The nanobody covered a face of proteasome assembly chaperone 4 built from β-strands and their adjoining loops, where aromatic and aliphatic side chains lay among histidines and an asparagine. All structures and binding effects described here were computed, and experiments would be needed to confirm them.

Target sequence: MERPAAAGGGDVSLHNFSARLWEQLVHFHVMRLTDSLFLWVGATPHLRNLAVAMCTRYDSIPLSTALLGDTSDTMSTGLAQRLARKTSKQVFVSYNLPNTSSSFELLVESRIKEEMQAFPEKF

Starting nanobody: QWQLVESGGGLVQAGGSLRLSCTASGFTLEDYINGWYRQTAGNEREWVAFIPSEVLTVYADSVKGRFTISRDNAKNTVYLQMNSLKPEDTAVYYCAAYSYISLSTSWGQGTPVTVSS

This is the structural model for those sequences.
């Protein structure tokens, strides 16, 4: 199988995958840079929410902030914090599934971690 | 018809500025990840900047602080403002649009930039 074409220099990697979680088809986009990760999660192509997190030298919990979207959106910020801790990188997360339950959000996060285990070079 | 058309390249003196434009037709740039890449002779194409949203921009270390990516959704156009240009910035610059959902990528034809010393 031929590898998808990728630009050299700068080590940009793009990785897309999908999963059916309960009755919802969920799409995932991962953009990996040298020391940063951008993760988009959604069902349709748009971006509603965005958060960023990074580790600091003073805190075992990474610092995070919402950049776009409703301040009540905790999934983007929470997932960014947890992934930044796991990867020790600056992590941007855009979670675009509206009104999901805590149980469903655990499934989403579990699927991301499974993919990280299977294709660590994409993260 | 799907197209990305770059413009704004040319010859400029070191320390100067250029603004590249990339206009899409046949699709909406806002629905895609937009970016700029460049390629020097004999080397692989390297990323320069991308803009997942109007509030999130990311830059290669070699251009950070000198280049600014932006998007005008009403004009369906992404820009690269290049300031404090150096001879090592000489390259063909390419606009790209990537799908959030699929692996497909659309590329422009490229616009050459030459920075003379």
């Amino acid at each position: 199988m031929e590898r998808p074409a990728a630009a050299g220099g700068g080590d940009v990697s793009l990785h897309n995958f999908s999963a059916r979680l309960w009755e919802q088809l969920v799409h995932f986009h991962v953009m990996r840079l040298t020391d940063s990760l951008f993760l988009w999660v959604g069902a349709t192509p748009h971006l509603r929410n965005l958060a960023v997190a990074m580790c600091t030298r003073y805190d075992s919990i990474p610092l995070s902030t919402a950049l776009l979207g409703d301040t009540s959106d905790t999934m983007s910020t929470g997932l960014a914090q947890r992934l930044a801790r796991k990867t020790s990188k600056q992590v941007f997360v855009s979670y675009n599934l509206p009104n999901t339950s805590s149980s469903f959000e655990l499934l989403v996060e579990s699927r991301i971690k499974e993919e990280m285990q299977a294709f660590p070079e994409k993260f | 018809q799907w197209q990305l058309v770059e413009s704004g390249g040319g010859l400029v003196q070191a320390g100067g500025s250029l603004r590249l434009s990339c206009t899409a037709s046949g699709f909406t740039l806002e629905d895609y990840i937009n970016g700029w890449y460049r390629q020097t002779a004999g080397n692989e194409r390297e990323w320069v900047a991308f803009i997942p949203s109007e509030v999130l921009t990311v830059y290669a270390d070699s251009v950070k602080g000198r280049f600014t990516i932006s998007r005008d959704n009403a004009k369906n156009t992404v820009y690269l403002q290049m300031n404090s240009l150096k001879p090592e910035d000489t390259a063909v610059y390419y606009c790209a649009a990537y799908s959030y959902i699929s692996l497909s990528t659309s590329w422009g034809q490229g616009t050459p930039v030459t920075v003379s010393s």

Residues are numbered sequentially along each chain, not by an antibody scheme. Each mutant was built on and compared with the incumbent, the best design up to that point.

The first mutant, p.Pro52Trp, replaced a CDR2 proline that rested against target Phe38. The predicted effect was strongly positive, and it became the incumbent. Trp52 kept that contact and also reached target Met31, so it probably buried hydrophobic surface that proline had left uncovered.

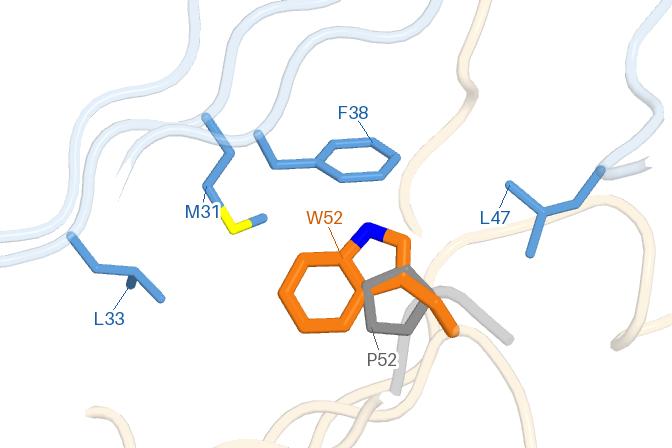
The p.Pro52Trp swap, with the old side chain gray, the new one orange, and target Met31, Leu33, Phe38 and Leu47 blue. Only one of the repeated predictions is pictured each time, with dashes for its possible hydrogen bonds; the text goes by what most predictions agree on, which may be fewer bonds.

In p.Phe50Val/p.Tyr98Trp, the CDR2 phenylalanine had touched target Val12, Met31 and Leu33, and the CDR3 tyrosine target Leu14. This mutant came out far behind in the prediction. Trp98 met target Leu14 and Met31, but Val50 only grazed Met31. Lost packing at position 50 was a plausible cause, though neither swap was tried alone.

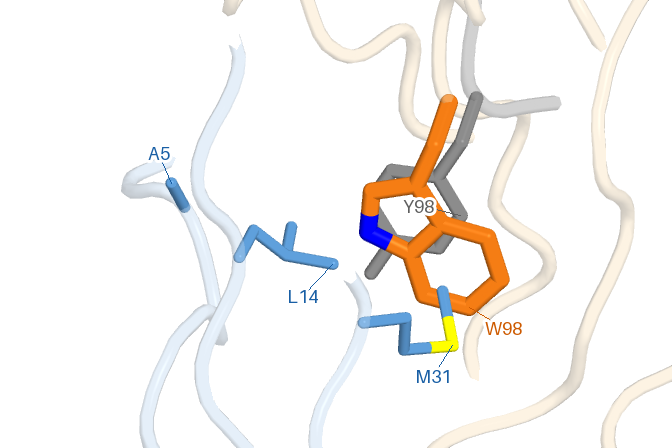
The p.Tyr98Trp swap beside target Ala5, Leu14 and Met31.

The mutant p.Ile33Thr/p.Tyr100Asn altered a CDR1 isoleucine lying on target His29 and Met31, and a CDR3 tyrosine lying on target His29, Phe38 and Trp40 with a backbone hydrogen bond to Asn16. It was computed to be highly unfavorable. No reliable binding arrangement emerged, perhaps because two small polar side chains could not cover this largely nonpolar patch.

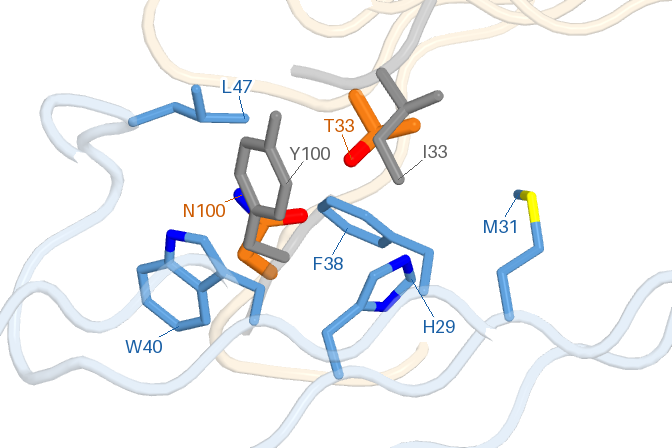
The p.Ile33Thr/p.Tyr100Asn swaps with target His29, Met31, Phe38 and Trp40.

With p.Trp52Ile, the CDR2 tryptophan on target Met31 and Phe38 became a smaller, branched residue. The swap was expected to enhance affinity and was carried forward. Ile52 held both contacts, while binder Phe50 gained target Leu14 and binder Ser99 gained a backbone hydrogen bond to target Asn16, as binder Ile101 lost its own. Isoleucine may have filled the same space with less crowding.

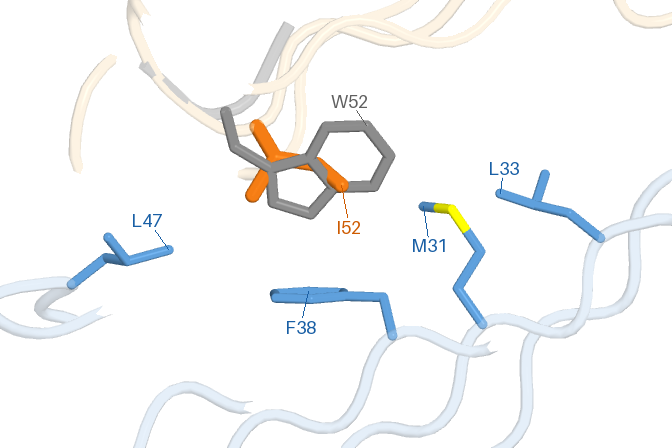
The p.Trp52Ile swap among target Met31, Leu33, Phe38 and Leu47.

Next came p.Asp31Lys/p.Ile101Trp. The CDR1 aspartate had touched target Pro45 and hydrogen-bonded to His46, and the CDR3 isoleucine had met target His27, Trp40, Thr44 and Pro45. The predicted effect was strongly negative. The nanobody could not be placed with confidence, and the reversed charge, the added bulk or both could have been responsible.

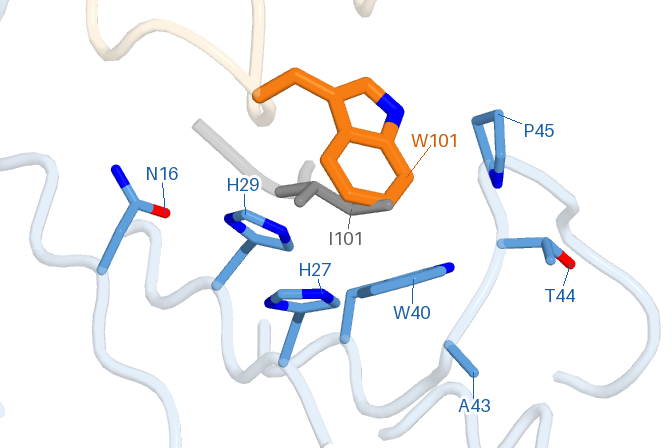
The p.Ile101Trp swap near target His27, Trp40, Thr44 and Pro45.

The single swap p.Tyr100Leu removed the CDR3 ring that lay against target His29, Phe38 and Trp40. It was expected to reduce affinity substantially. The nanobody shifted, and Leu100 kept the backbone bond to target Asn16 but packed only against Trp40 and Pro45. Leucine apparently could not span the surface that the flat ring had covered.

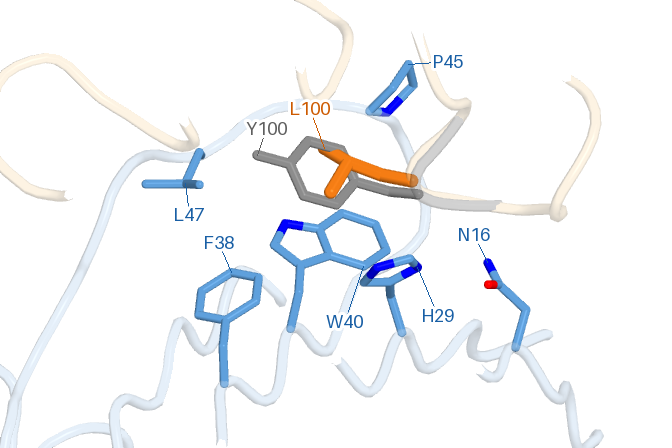
The p.Tyr100Leu swap with target Asn16, His29, Phe38, Trp40 and Pro45.

Two CDR2 residues changed in p.Ile52Tyr/p.Val58Tyr: the isoleucine on target Met31 and Phe38, and the valine on target Leu33. The pair came out behind in the prediction. Tyr52 added target Leu47 and a hydrogen bond to His29, and Tyr58 added target Met31. However, binder Ile33 lost target Met31, binder Tyr100 lost target Phe38, and binder Asp31 lost its hydrogen bond, suggesting that the new rings displaced useful neighbors.

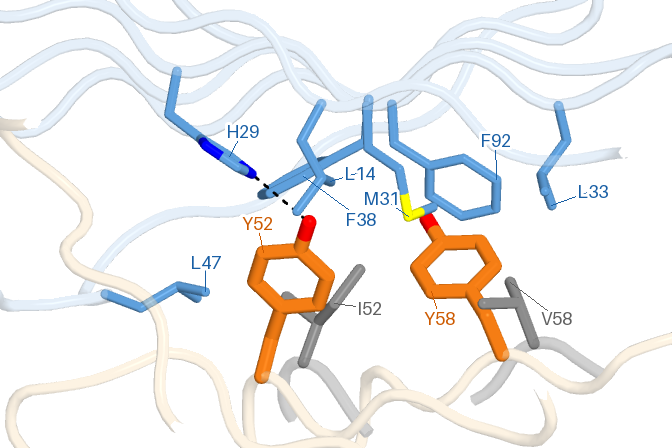
The p.Ile52Tyr/p.Val58Tyr swaps beside target His29, Met31, Leu33, Phe38 and Leu47.

In CDR3, p.Ser102Ala/p.Leu103Ile changed a serine with a backbone hydrogen bond to target Asn16 and a leucine that leaned on the same residue. The predicted effect was neutral, and the incumbent stayed. Ala102 preserved the bond and Ile103 barely brushed the asparagine, so neither original side chain seemed essential.

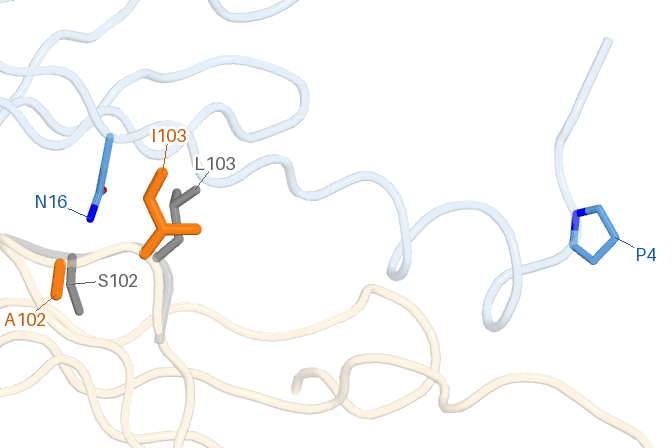
The p.Ser102Ala/p.Leu103Ile swaps near target Pro4 and Asn16.

The swap p.Ser99Thr added a methyl group to another CDR3 serine with a backbone bond to target Asn16. It came out about level in the prediction and was not kept. Thr99 made only glancing contact with target Asn16 and Pro45. Changes elsewhere may have balanced out, as binder Tyr100 traded target His29 for Pro45 and Leu47.

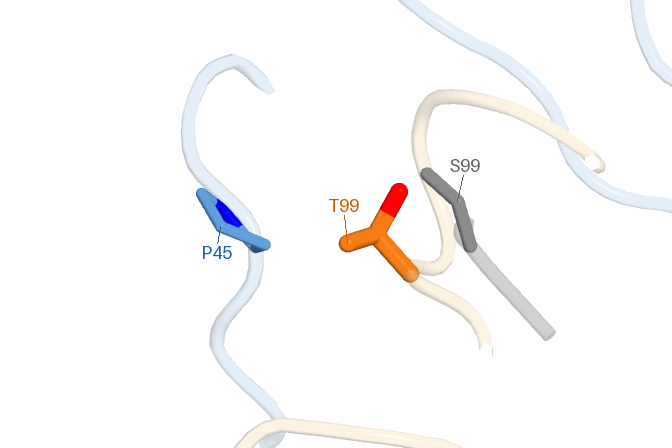
The p.Ser99Thr swap beside target Pro45.

Farther along CDR3, p.Thr105Val replaced a threonine that had no consistent contact with the target. It was computed to be unfavorable. Val105 had none either, while binder Phe50 lost target Leu14 and binder Val55 gained target Leu67. The contacts did not clearly explain the result.

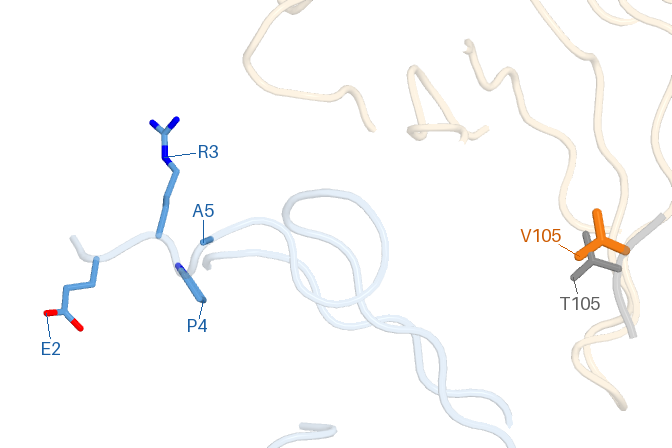
The p.Thr105Val swap with target Glu2, Arg3, Pro4 and Ala5.

The mutant p.Leu56Trp enlarged a CDR2 leucine seated among target Phe38, Leu50 and Phe92. It fell far behind in the prediction. Trp56 touched the same residues, but binder Phe50 lost target Leu14 and binder Ser99 lost its bond to target Asn16. The indole was probably too large to fit without disturbing the wider interface.

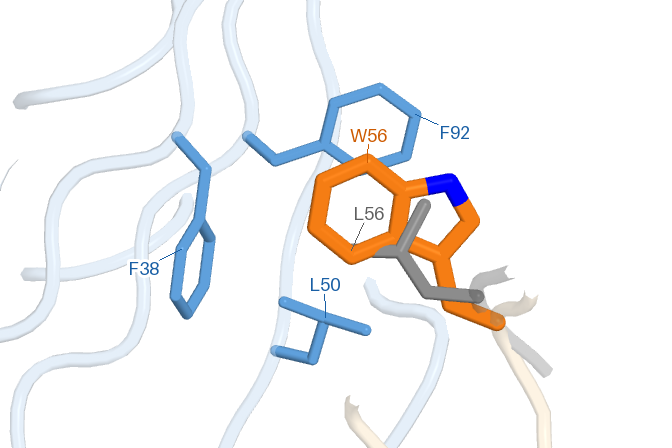
The p.Leu56Trp swap among target Phe38, Leu50 and Phe92.

With p.Tyr100Trp, a larger aromatic took the place of the CDR3 tyrosine on target His29, Phe38 and Trp40. The predicted effect was strongly negative, and no dependable model of the complex resulted. Together with the leucine mutant, this suggested that the site needed tyrosine's particular shape or its hydroxyl.

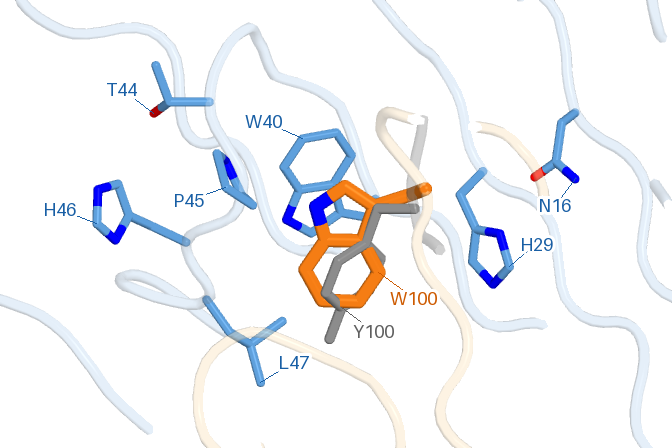
The p.Tyr100Trp swap near target Asn16, His29, Trp40 and Leu47.

The swap p.Ile101Ser shortened the CDR3 side chain that met target His27, Trp40, Thr44 and Pro45. It was expected to reduce affinity sharply. Ser101 retained only target His27, probably because it was too small and polar to cover the tryptophan and the adjacent loop.

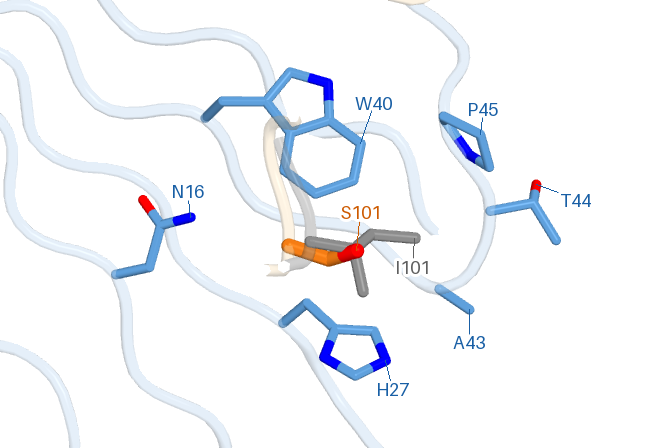
The p.Ile101Ser swap with target His27, Trp40, Thr44 and Pro45.

In p.Ser99Asn, the CDR3 serine with a backbone bond to target Asn16 gave way to a longer amide. This was computed to be very unfavorable. Asn99 found no stable target partner, the nanobody moved, and binder Asp31 lost target Pro45 and His46. The effect may have been indirect, with asparagine reshaping the loop more than threonine had.

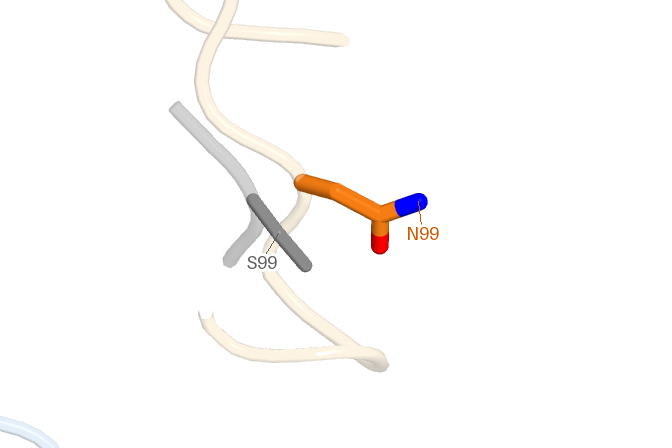
The p.Ser99Asn swap, with no target residue close enough to be drawn.

The CDR3 mutant p.Tyr98His/p.Leu103Ser replaced a tyrosine that by then touched target Leu14, Asn16 and His29, with a hydrogen bond to Asn16, and the leucine resting on that asparagine. It came out ahead in the prediction and became the incumbent. His98 kept only target Leu14, and Ser103 scarcely reached target Asn16. The nanobody shifted, however, bringing binder Ile33 onto target Phe38 and giving binder Ser99 a backbone hydrogen bond to target His29. Smaller side chains may have let it settle better, though neither swap could be credited alone.

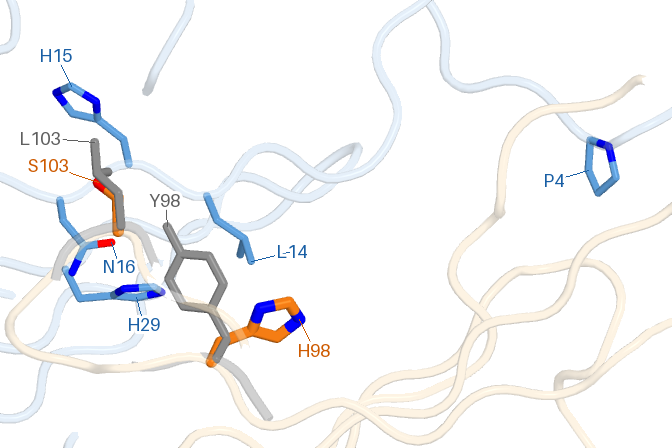
The p.Tyr98His/p.Leu103Ser swaps beside target Leu14, Asn16 and His29.

The swap p.Ile101Glu put a charge in place of the CDR3 isoleucine, which now lay on target His27 and Trp40. The predicted effect was large and negative. Glu101 touched target His27 and Pro45 but, like serine, lost Trp40, consistent with a need for nonpolar packing there.

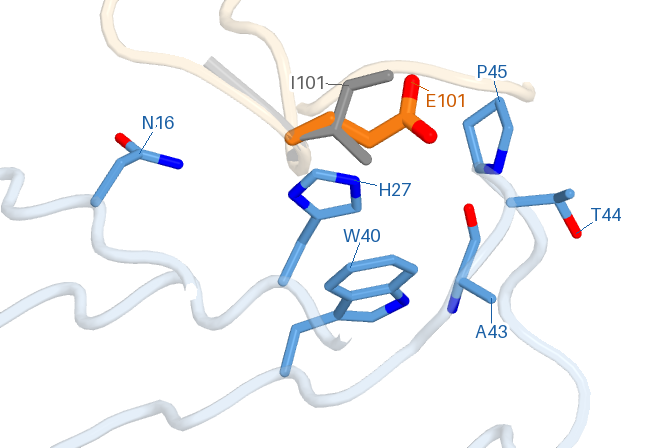
The p.Ile101Glu swap near target His27, Trp40 and Pro45.

The best design overall was p.Pro52Ile/p.Tyr98His/p.Leu103Ser, which came out far ahead of the start in the prediction and had a confidently modelled interface.

Its sequence: QWQLVESGGGLVQAGGSLRLSCTASGFTLEDYINGWYRQTAGNEREWVAFIISEVLTVYADSVKGRFTISRDNAKNTVYLQMNSLKPEDTAVYYCAAHSYISSSTSWGQGTPVTVSS

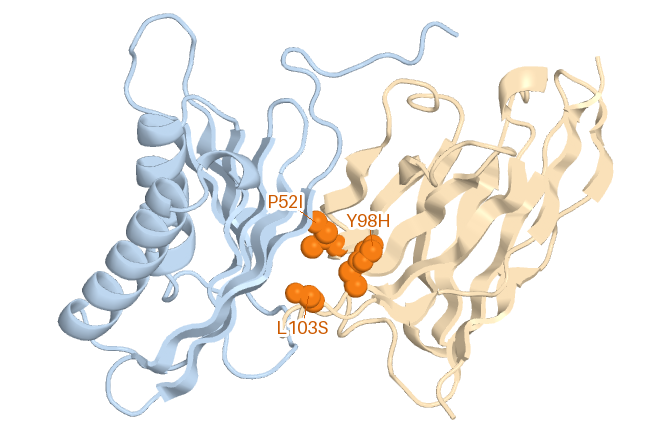
The whole complex, with the target pale blue, the nanobody pale orange, and the side chains that differ from the start as orange spheres.

The predictions favored a nanobody that covered this face with closely fitted hydrophobic side chains. Binder Ile33 and Ile52 shared target Met31 and Phe38, binder Phe50 lay on target Val12 and Met31, and binder Leu56 sat among target Phe38, Leu50 and Phe92. In CDR3, they favored tyrosine at 100 and a nonpolar isoleucine at 101, both against target Trp40, with a small residue at 99 and histidine at 98 paired with serine at 103. Backbone hydrogen bonds from that loop to target Asn16 and His29, and a bond from binder Asp31 to target His46, completed the modelled interface. The predictions argued against proline at binder position 52, tryptophan at 56, asparagine at 99, leucine or tryptophan at 100, small polar or acidic residues at 101, and valine at 105.